Mutating a nanobody against ribosomal RNA small subunit methyltransferase E

The target was ribosomal RNA small subunit methyltransferase E from Flavobacteriales.

Target sequence: MHHFWGLRQGSNLILSEEEARHARSVLRINDGDPVRVLDGLGSAWDGPIRFVGKREAVVADAVELPNYGTVSGHLHLYLAPTKNADRTEWLLEKAVEMGIHAVTLLECARSERKHLKHDRLVRVMQAACKQSQKGLLPVLNGPIPFNQAVAQCTESRKAIAALVEGSKSSFLPSELRTSPDHSWAVFIGPEGDFTPAEVDEAQRAGFDLVHLGPHRLRTETAGLYAVAAFAQRSENV

Starting nanobody, numbered sequentially along the chain: DVQLVESGGGLVQPGGSLRLSCAASESFFYTIPMAWYRQGPGEQRELVAVIMFLGITIYADSVKGRFTISRDNAKNMVYLLMSNLRPEDTAVYYCNRYRGGPWGQGTQVTVSS

Folding the sequences together gives this model.
Amino acid sequence: MHHFWGLRQGSNLILSEEEARHARSVLRINDGDPVRVLDGLGSAWDGPIRFVGKREAVVADAVELPNYGTVSGHLHLYLAPTKNADRTEWLLEKAVEMGIHAVTLLECARSERKHLKHDRLVRVMQAACKQSQKGLLPVLNGPIPFNQAVAQCTESRKAIAALVEGSKSSFLPSELRTSPDHSWAVFIGPEGDFTPAEVDEAQRAGFDLVHLGPHRLRTETAGLYAVAAFAQRSENV
Amino acid sequence: DVQLVESGGGLVQPGGSLRLSCAASESFFYTIPMAWYRQGPGEQRELVAVIMFLGITIYADSVKGRFTISRDNAKNMVYLLMSNLRPEDTAVYYCNRYRGGPWGQGTQVTVSS
Repeated sequence: MHHFWGLRQGSNLILSEEEARHARSVLRINDGDPVRVLDGLGSAWDGPIRFVGKREAVVADAVELPNYGTVSGHLHLYLAPTKNADRTEWLLEKAVEMGIHAVTLLECARSERKHLKHDRLVRVMQAACKQSQKGLLPVLNGPIPFNQAVAQCTESRKAIAALVEGSKSSFLPSELRTSPDHSWAVFIGPEGDFTPAEVDEAQRAGFDLVHLGPHRLRTETAGLYAVAAFAQRSENV
Repeated sequence: DVQLVESGGGLVQPGGSLRLSCAASESFFYTIPMAWYRQGPGEQRELVAVIMFLGITIYADSVKGRFTISRDNAKNMVYLLMSNLRPEDTAVYYCNRYRGGPWGQGTQVTVSS
């Protein structure tokens, strides 16, 4: 089954000229062939493709596959971009594969200030959605300052992962593995970690100071660990 | 909430061109589909163009080949380049999230000889 991006208009899915050309000319898909269209909003849609003229395609009377490729609940990853952009791109790709819902990029006290290549990050996530068959293109925000991110965070569980001394709980303690569908936020810091002042600010705003197991992890590894742990939570059945 | 401010409208002769701009506040979502709509005198608001993600754009039949939607996520901007304008393109043009609201004031485009 070939997957395409499309815009929903009523019961129809409209493919862009680029997607229509790819279907017709590269994949050699015929008029009336079954295809699956990703709407980027959480669903896939099955139906017959109809080519309209030379440059357009429509999938009419499509059948919705809701929550296509997503995990139960909602995870929002707040991430200080790595110094080497390849590591941030790797993490976003893998997070999409595991069903992440949203990403916000952070500006932290110890983070590197770099020109962000937002279009590149969107392309990485878009390709990952198509390759891993996800109906949701996760929200990508920022970069925003750490204090603004803390103030704006409204998820029901708010976690900050840091090596700072203090009382820490597990990111995924056993009592939370059976929680109903709740929204979680996890803050993952830069290579130099969050400062004690940043951790204090988050804790005053109701964040839990958490650990991601007994090992020291690189930023991208810590991020992936948190996403994987959240995704695994829903497999308790 | 993101506030959206449209600009770039004006009076233009048939066959002319205009470039509309949509400025978002500092809290703009980069992967969210954005759209231009328009409302002519006594008409309902209609969809003109959508940009879903980089490289994925969809247009109303009435504007295909004449209008181009684009976005600059680093600047929190969405654009509508309008060429070969016709009197029937006269409308107030609005920028919003695709299927979003609330609406801004829009920008007036008037095409007349």

All structures and changes in binding described here were computed, not measured.

In the first step, engagement of the target by the F53M variant was predicted to wane. The mutation swapped an aromatic ring in CDR2 for a flexible side chain. Neither design could be placed reliably on the target, so contacts offered no explanation. The starting design remained the template, the best design so far.

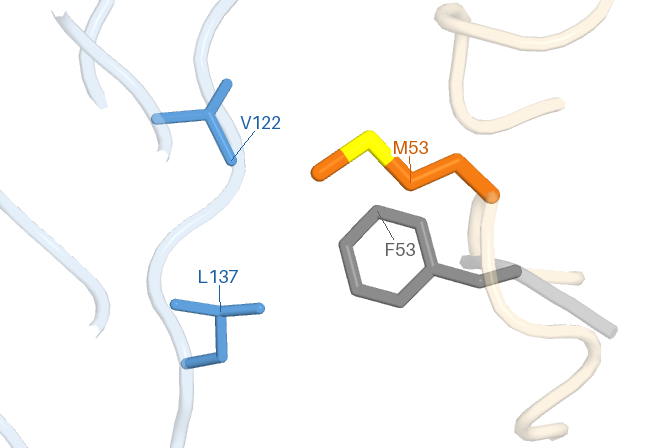
F53M near target Val122 and Leu137, with the old binder laid onto the new pose, the old side chain gray, the new one orange and target residues blue. These views use one predicted model apiece and draw its polar contacts as dashes; only those that persist from model to model count as bonds in the text.

Together, M52V in CDR2 and Y98E in CDR3 seemed to hurt predicted binding. One shortened a hydrophobic side chain and the other replaced a ring with a negative charge. The pose stayed uncertain, neither mutation could be blamed alone, and both were dropped.

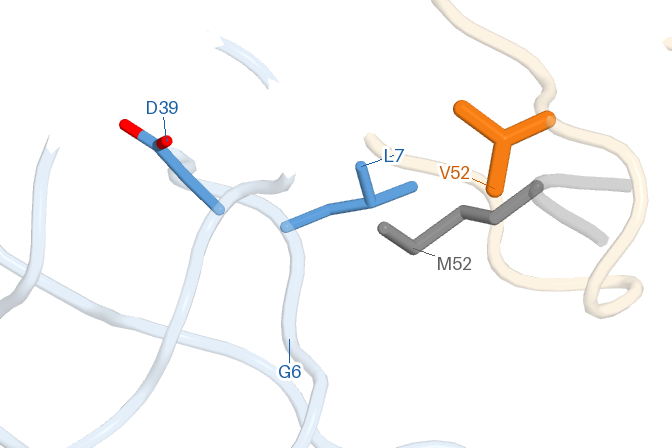
M52V with target Gly6, Leu7 and Asp39.

The predicted affinity conferred by F28H trailed that of the template. Histidine kept a ring at this CDR1 position while making it more polar, but there was no dependable pose to show why that mattered. Phe28 stayed.

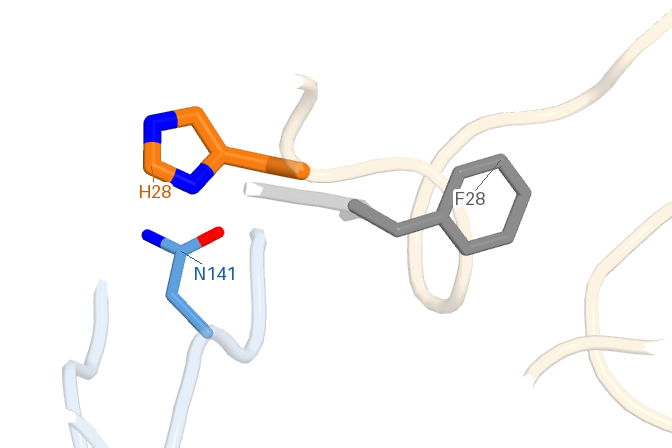
F28H with target Asn141.

For the L54Q variant, binding was expected to be weaker than the template's. An amide replaced a hydrophobic side chain in CDR2. Placement was again too uncertain to interpret, and Leu54 was retained.

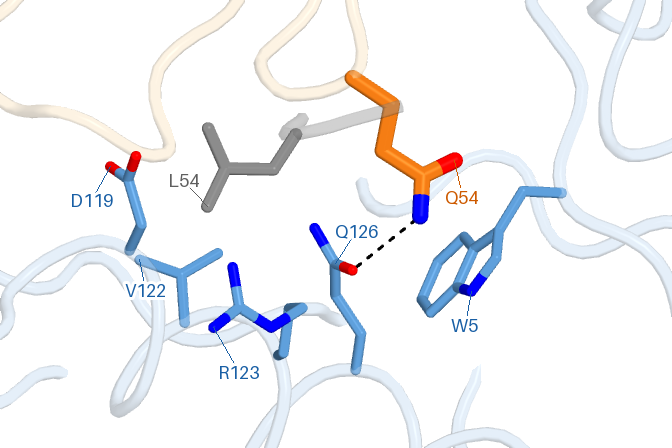
L54Q with target Trp5, Asp119, Val122, Arg123 and Gln126.

The next step evaluated F53D with I58D, giving a looser predicted binder than the template. Two hydrophobic CDR2 residues became acidic, a change that generally makes burial costly. No trustworthy pose was available to test that idea, and the pair was discarded.

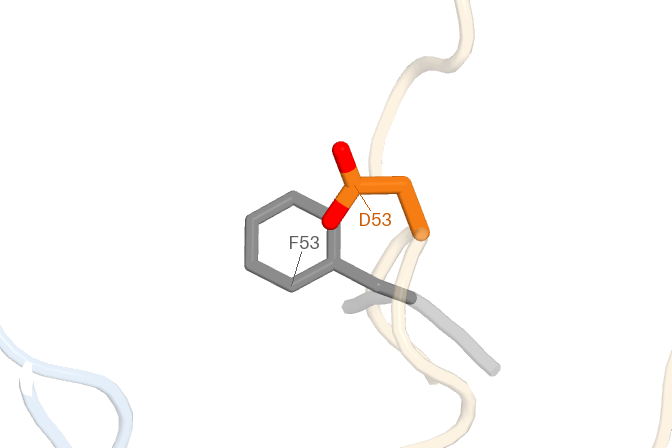
F53D, with the old binder laid onto the new pose and no target residue close enough to draw.

Engagement by the M52N variant was predicted to intensify greatly. A credible pose emerged, with Asn52 in CDR2 lightly brushing target Gly6 and Leu7. Such slight contact hardly explained the gain, though a compact polar side chain may have helped the loop settle against the target. This variant became the template.

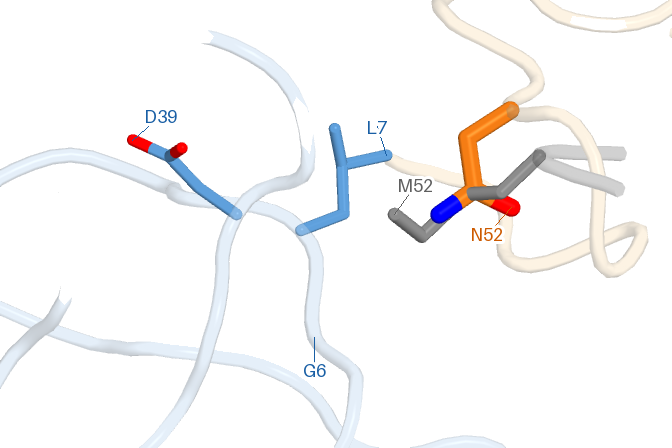
M52N with target Gly6, Leu7 and Asp39.

T31Y seemed to hurt predicted binding severely. In the template, Thr31 in CDR1 rested against target Val122 and Leu137 and hydrogen-bonded to the backbone of Pro138 and Leu140. With tyrosine, the pose became unreliable. Threonine offers a methyl and a hydroxyl close to the main chain, a fit that a large ring probably could not reproduce. Thr31 was kept.

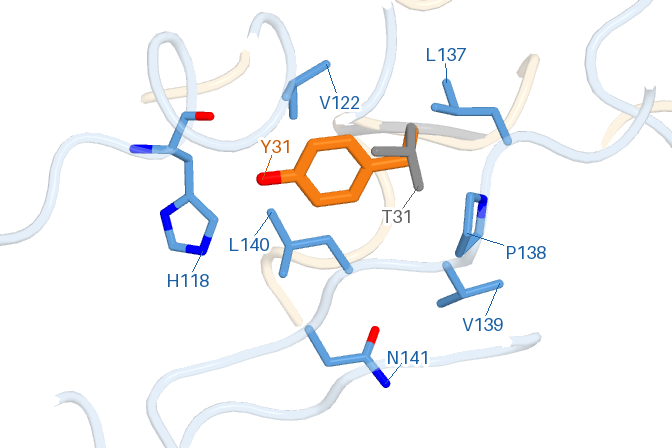
T31Y, laid onto the earlier design's pose, with target Val122, Leu137, Pro138 and Leu140.

The predicted affinity conferred by T31M with I58F fell far below the template's, and no clear pose survived. Methionine removed the hydroxyl of Thr31, while phenylalanine added bulk where Ile58 had nestled against target Leu7, Gln9 and Ile14. The result was consistent with a need for a small polar residue at position 31, but either mutation could have been responsible. Neither was carried forward.

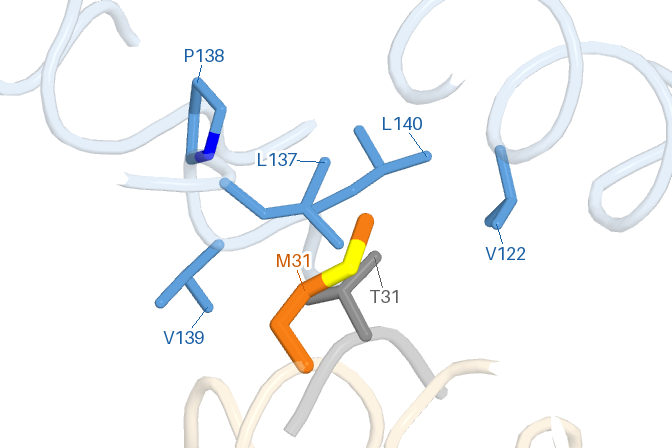
T31M with target Val122, Leu137, Pro138 and Leu140.

For the variant with Y30S and Y59G, binding was expected to be much weaker than the template's. Tyr30 in CDR1 had leaned on target His118, and Tyr59 in CDR2 had grazed target Gln9. Without the two rings, the binder could no longer be placed with confidence. Lost packing or a floppier backbone at glycine might have contributed, and both tyrosines stayed.

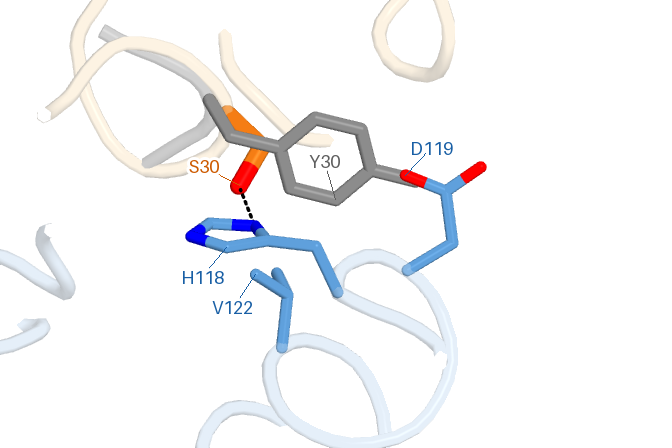
Y30S with target His118, Asp119 and Val122.

Evaluating F28S gave a looser predicted binder than the template. Phe28 had made only glancing contact with target Leu140 and Asn141. Ser28 gained a hydrogen bond to Asn141 through its backbone, but binder Thr31 lost its bond to the backbone of target Pro138. The ring may have helped shape CDR1 more than it gripped the target, and it was retained.

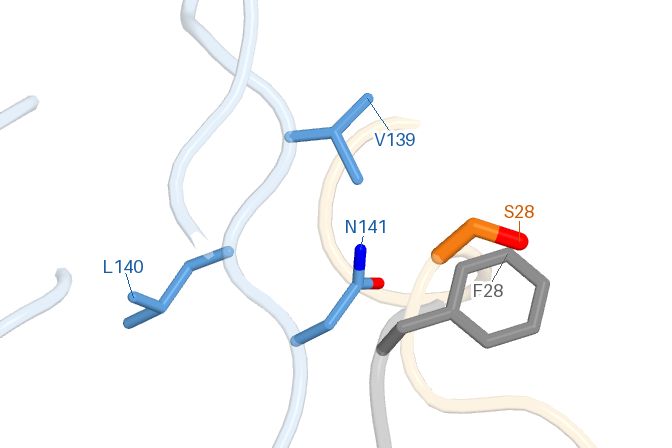
F28S with target Val139, Leu140 and Asn141.

Engagement by the N52L variant was predicted to wane sharply. The light contact of Asn52 with target Gly6 and Leu7 gave way to an uncertain pose. Leucine resembles asparagine in shape but has no amide. Since the designs with methionine or valine here had also lacked a reliable pose, polarity seemed a likelier requirement than size alone. Asn52 stayed.

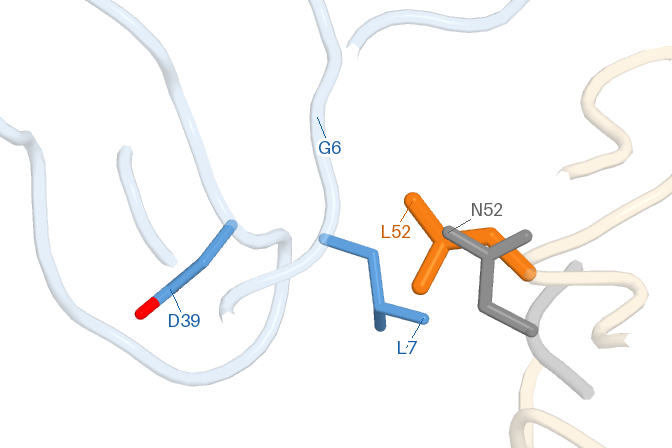
N52L with target Gly6, Leu7 and Asp39.

Y30R appeared to hurt predicted binding. Arg30 lay against target His118 as tyrosine had, and added a hydrogen bond to it and a salt bridge with Asp119 on the same helix. However, binder Thr31 again lost its bond to the Pro138 backbone. Charged pairs must pay for shedding water, and these additions apparently did not offset that cost or the disturbance next door. Tyr30 was kept.

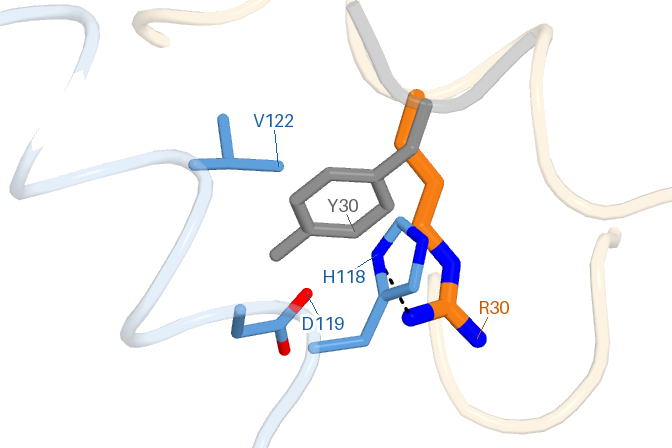
Y30R with target His118, Asp119 and Val122.

The predicted affinity conferred by F29L with L54V far exceeded the template's. Neither residue at position 29 in CDR1 held a steady contact, and Val54 sat against target Trp5 as leucine had. The differences lay elsewhere: binder Ser27 gained a backbone-to-backbone hydrogen bond with target Gly142, and binder Phe53 gained contact with Gly40 while leaving Gln126. The smaller side chains may have let both loops seat better, though their contributions could not be separated. Both mutations entered the template.

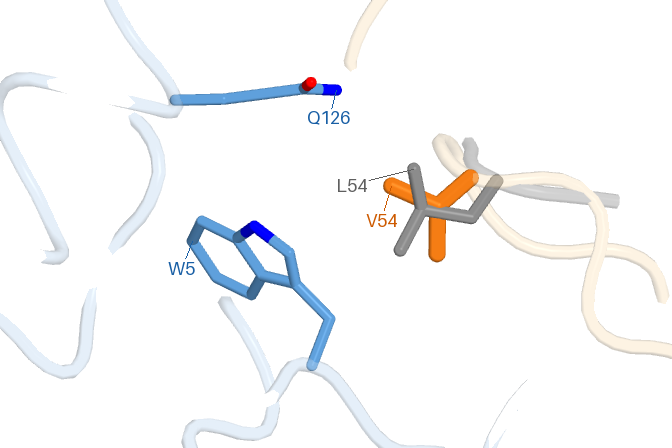
L54V with target Trp5 and Gln126.

For the variant with Y30N and V54Y, binding was expected to be far weaker than the template's. Tyr30 had rested on target His118 and Val122, whereas Asn30 only skimmed His118 and Leu140. Tyr54 kept the Trp5 contact and reached target Glu19, and binder Phe53 returned to Gln126. Meanwhile, hydrogen bonds vanished from binder Glu26 to Gln148, Ser27 to Gly142, and Thr31 to the Leu140 backbone. Either mutation could have unseated CDR1, and both were dropped.

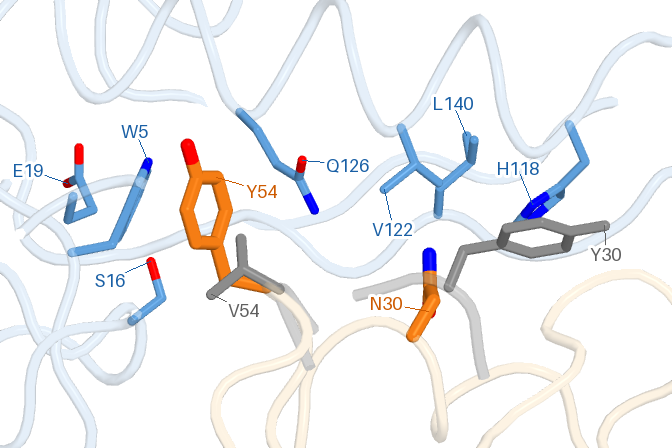
V54Y and Y30N with target Trp5, Glu19, His118, Val122 and Leu140.

The following step evaluated S27G with Y59P, yielding a looser predicted binder than the template. Gly27 in CDR1 lost the backbone bond to target Gly142 and merely brushed Asn141, while Pro59 gave up tyrosine's faint contact with Gln9. Binder Tyr30 gained contact with Leu140, apparently too little to compensate. Glycine loosens a backbone and proline constrains it, so either could have altered the fit. The template was unchanged.

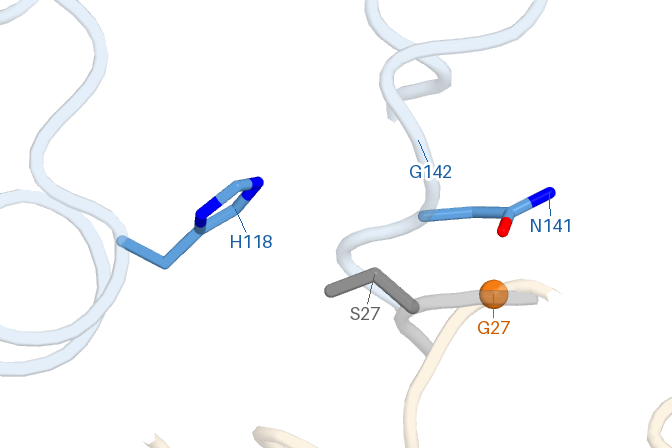
S27G with target His118, Asn141 and Gly142.

Engagement by the F53D variant was predicted to drop steeply. Phe53 had lain against target Trp5, Gly40 and Leu137, and aspartate left no dependable pose. A short, charged side chain is a poor match for that largely nonpolar patch. Methionine had also fared worse here in the starting design, suggesting that the ring itself mattered. Phe53 stayed.

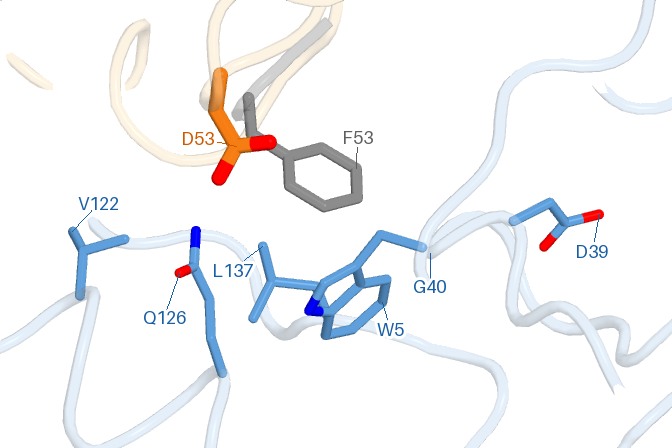
F53D, laid onto the earlier design's pose, with target Trp5, Gly40 and Leu137.

The best design overall carried F29L, M52N and L54V. It was predicted to bind far better than the starting design, with moderate confidence in its modelled interface.

Final sequence: DVQLVESGGGLVQPGGSLRLSCAASESFLYTIPMAWYRQGPGEQRELVAVINFVGITIYADSVKGRFTISRDNAKNMVYLLMSNLRPEDTAVYYCNRYRGGPWGQGTQVTVSS

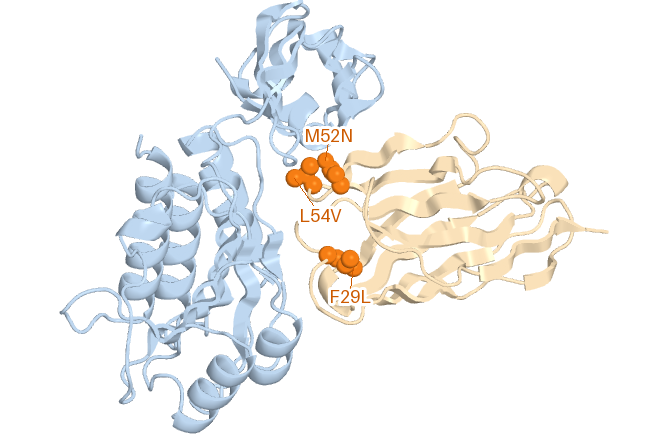
The whole final complex, with the target pale blue, the binder pale orange and side chains that differ from the start as orange spheres.

For this target, the predictions favor a largely hydrophobic CDR2. Binder Phe53 supplied a ring against target Trp5, Gly40 and Leu137, with a compact Val54 also on Trp5. Binder Val50, Ile56 and Ile58 covered the strand region around target Leu7, with both isoleucines reaching Ile14, although their individual importance was not isolated. Position 52, also against Leu7, was the exception and did best with polar asparagine.

In CDR1, the predictions favor a small hydroxyl-bearing Thr31 that meets target Val122 and Leu137 and bonds to the Leu140 backbone, an aromatic Tyr30 against His118 and Val122, and phenylalanine at position 28. Binder Ile32 and Pro33 added nonpolar contact with target Val139 and Leu41, while Glu26 and Ser27 hydrogen-bonded to Gln148 and Gly142. CDR3 offered only Arg99, close to the like charge of target Arg8, a possible liability that went untested.

The predictions argue against bulk at position 31, hydrophobic side chains at 52, a negative charge at 53, and new polar contacts that come at the expense of CDR1's hydrogen bonds to the target backbone.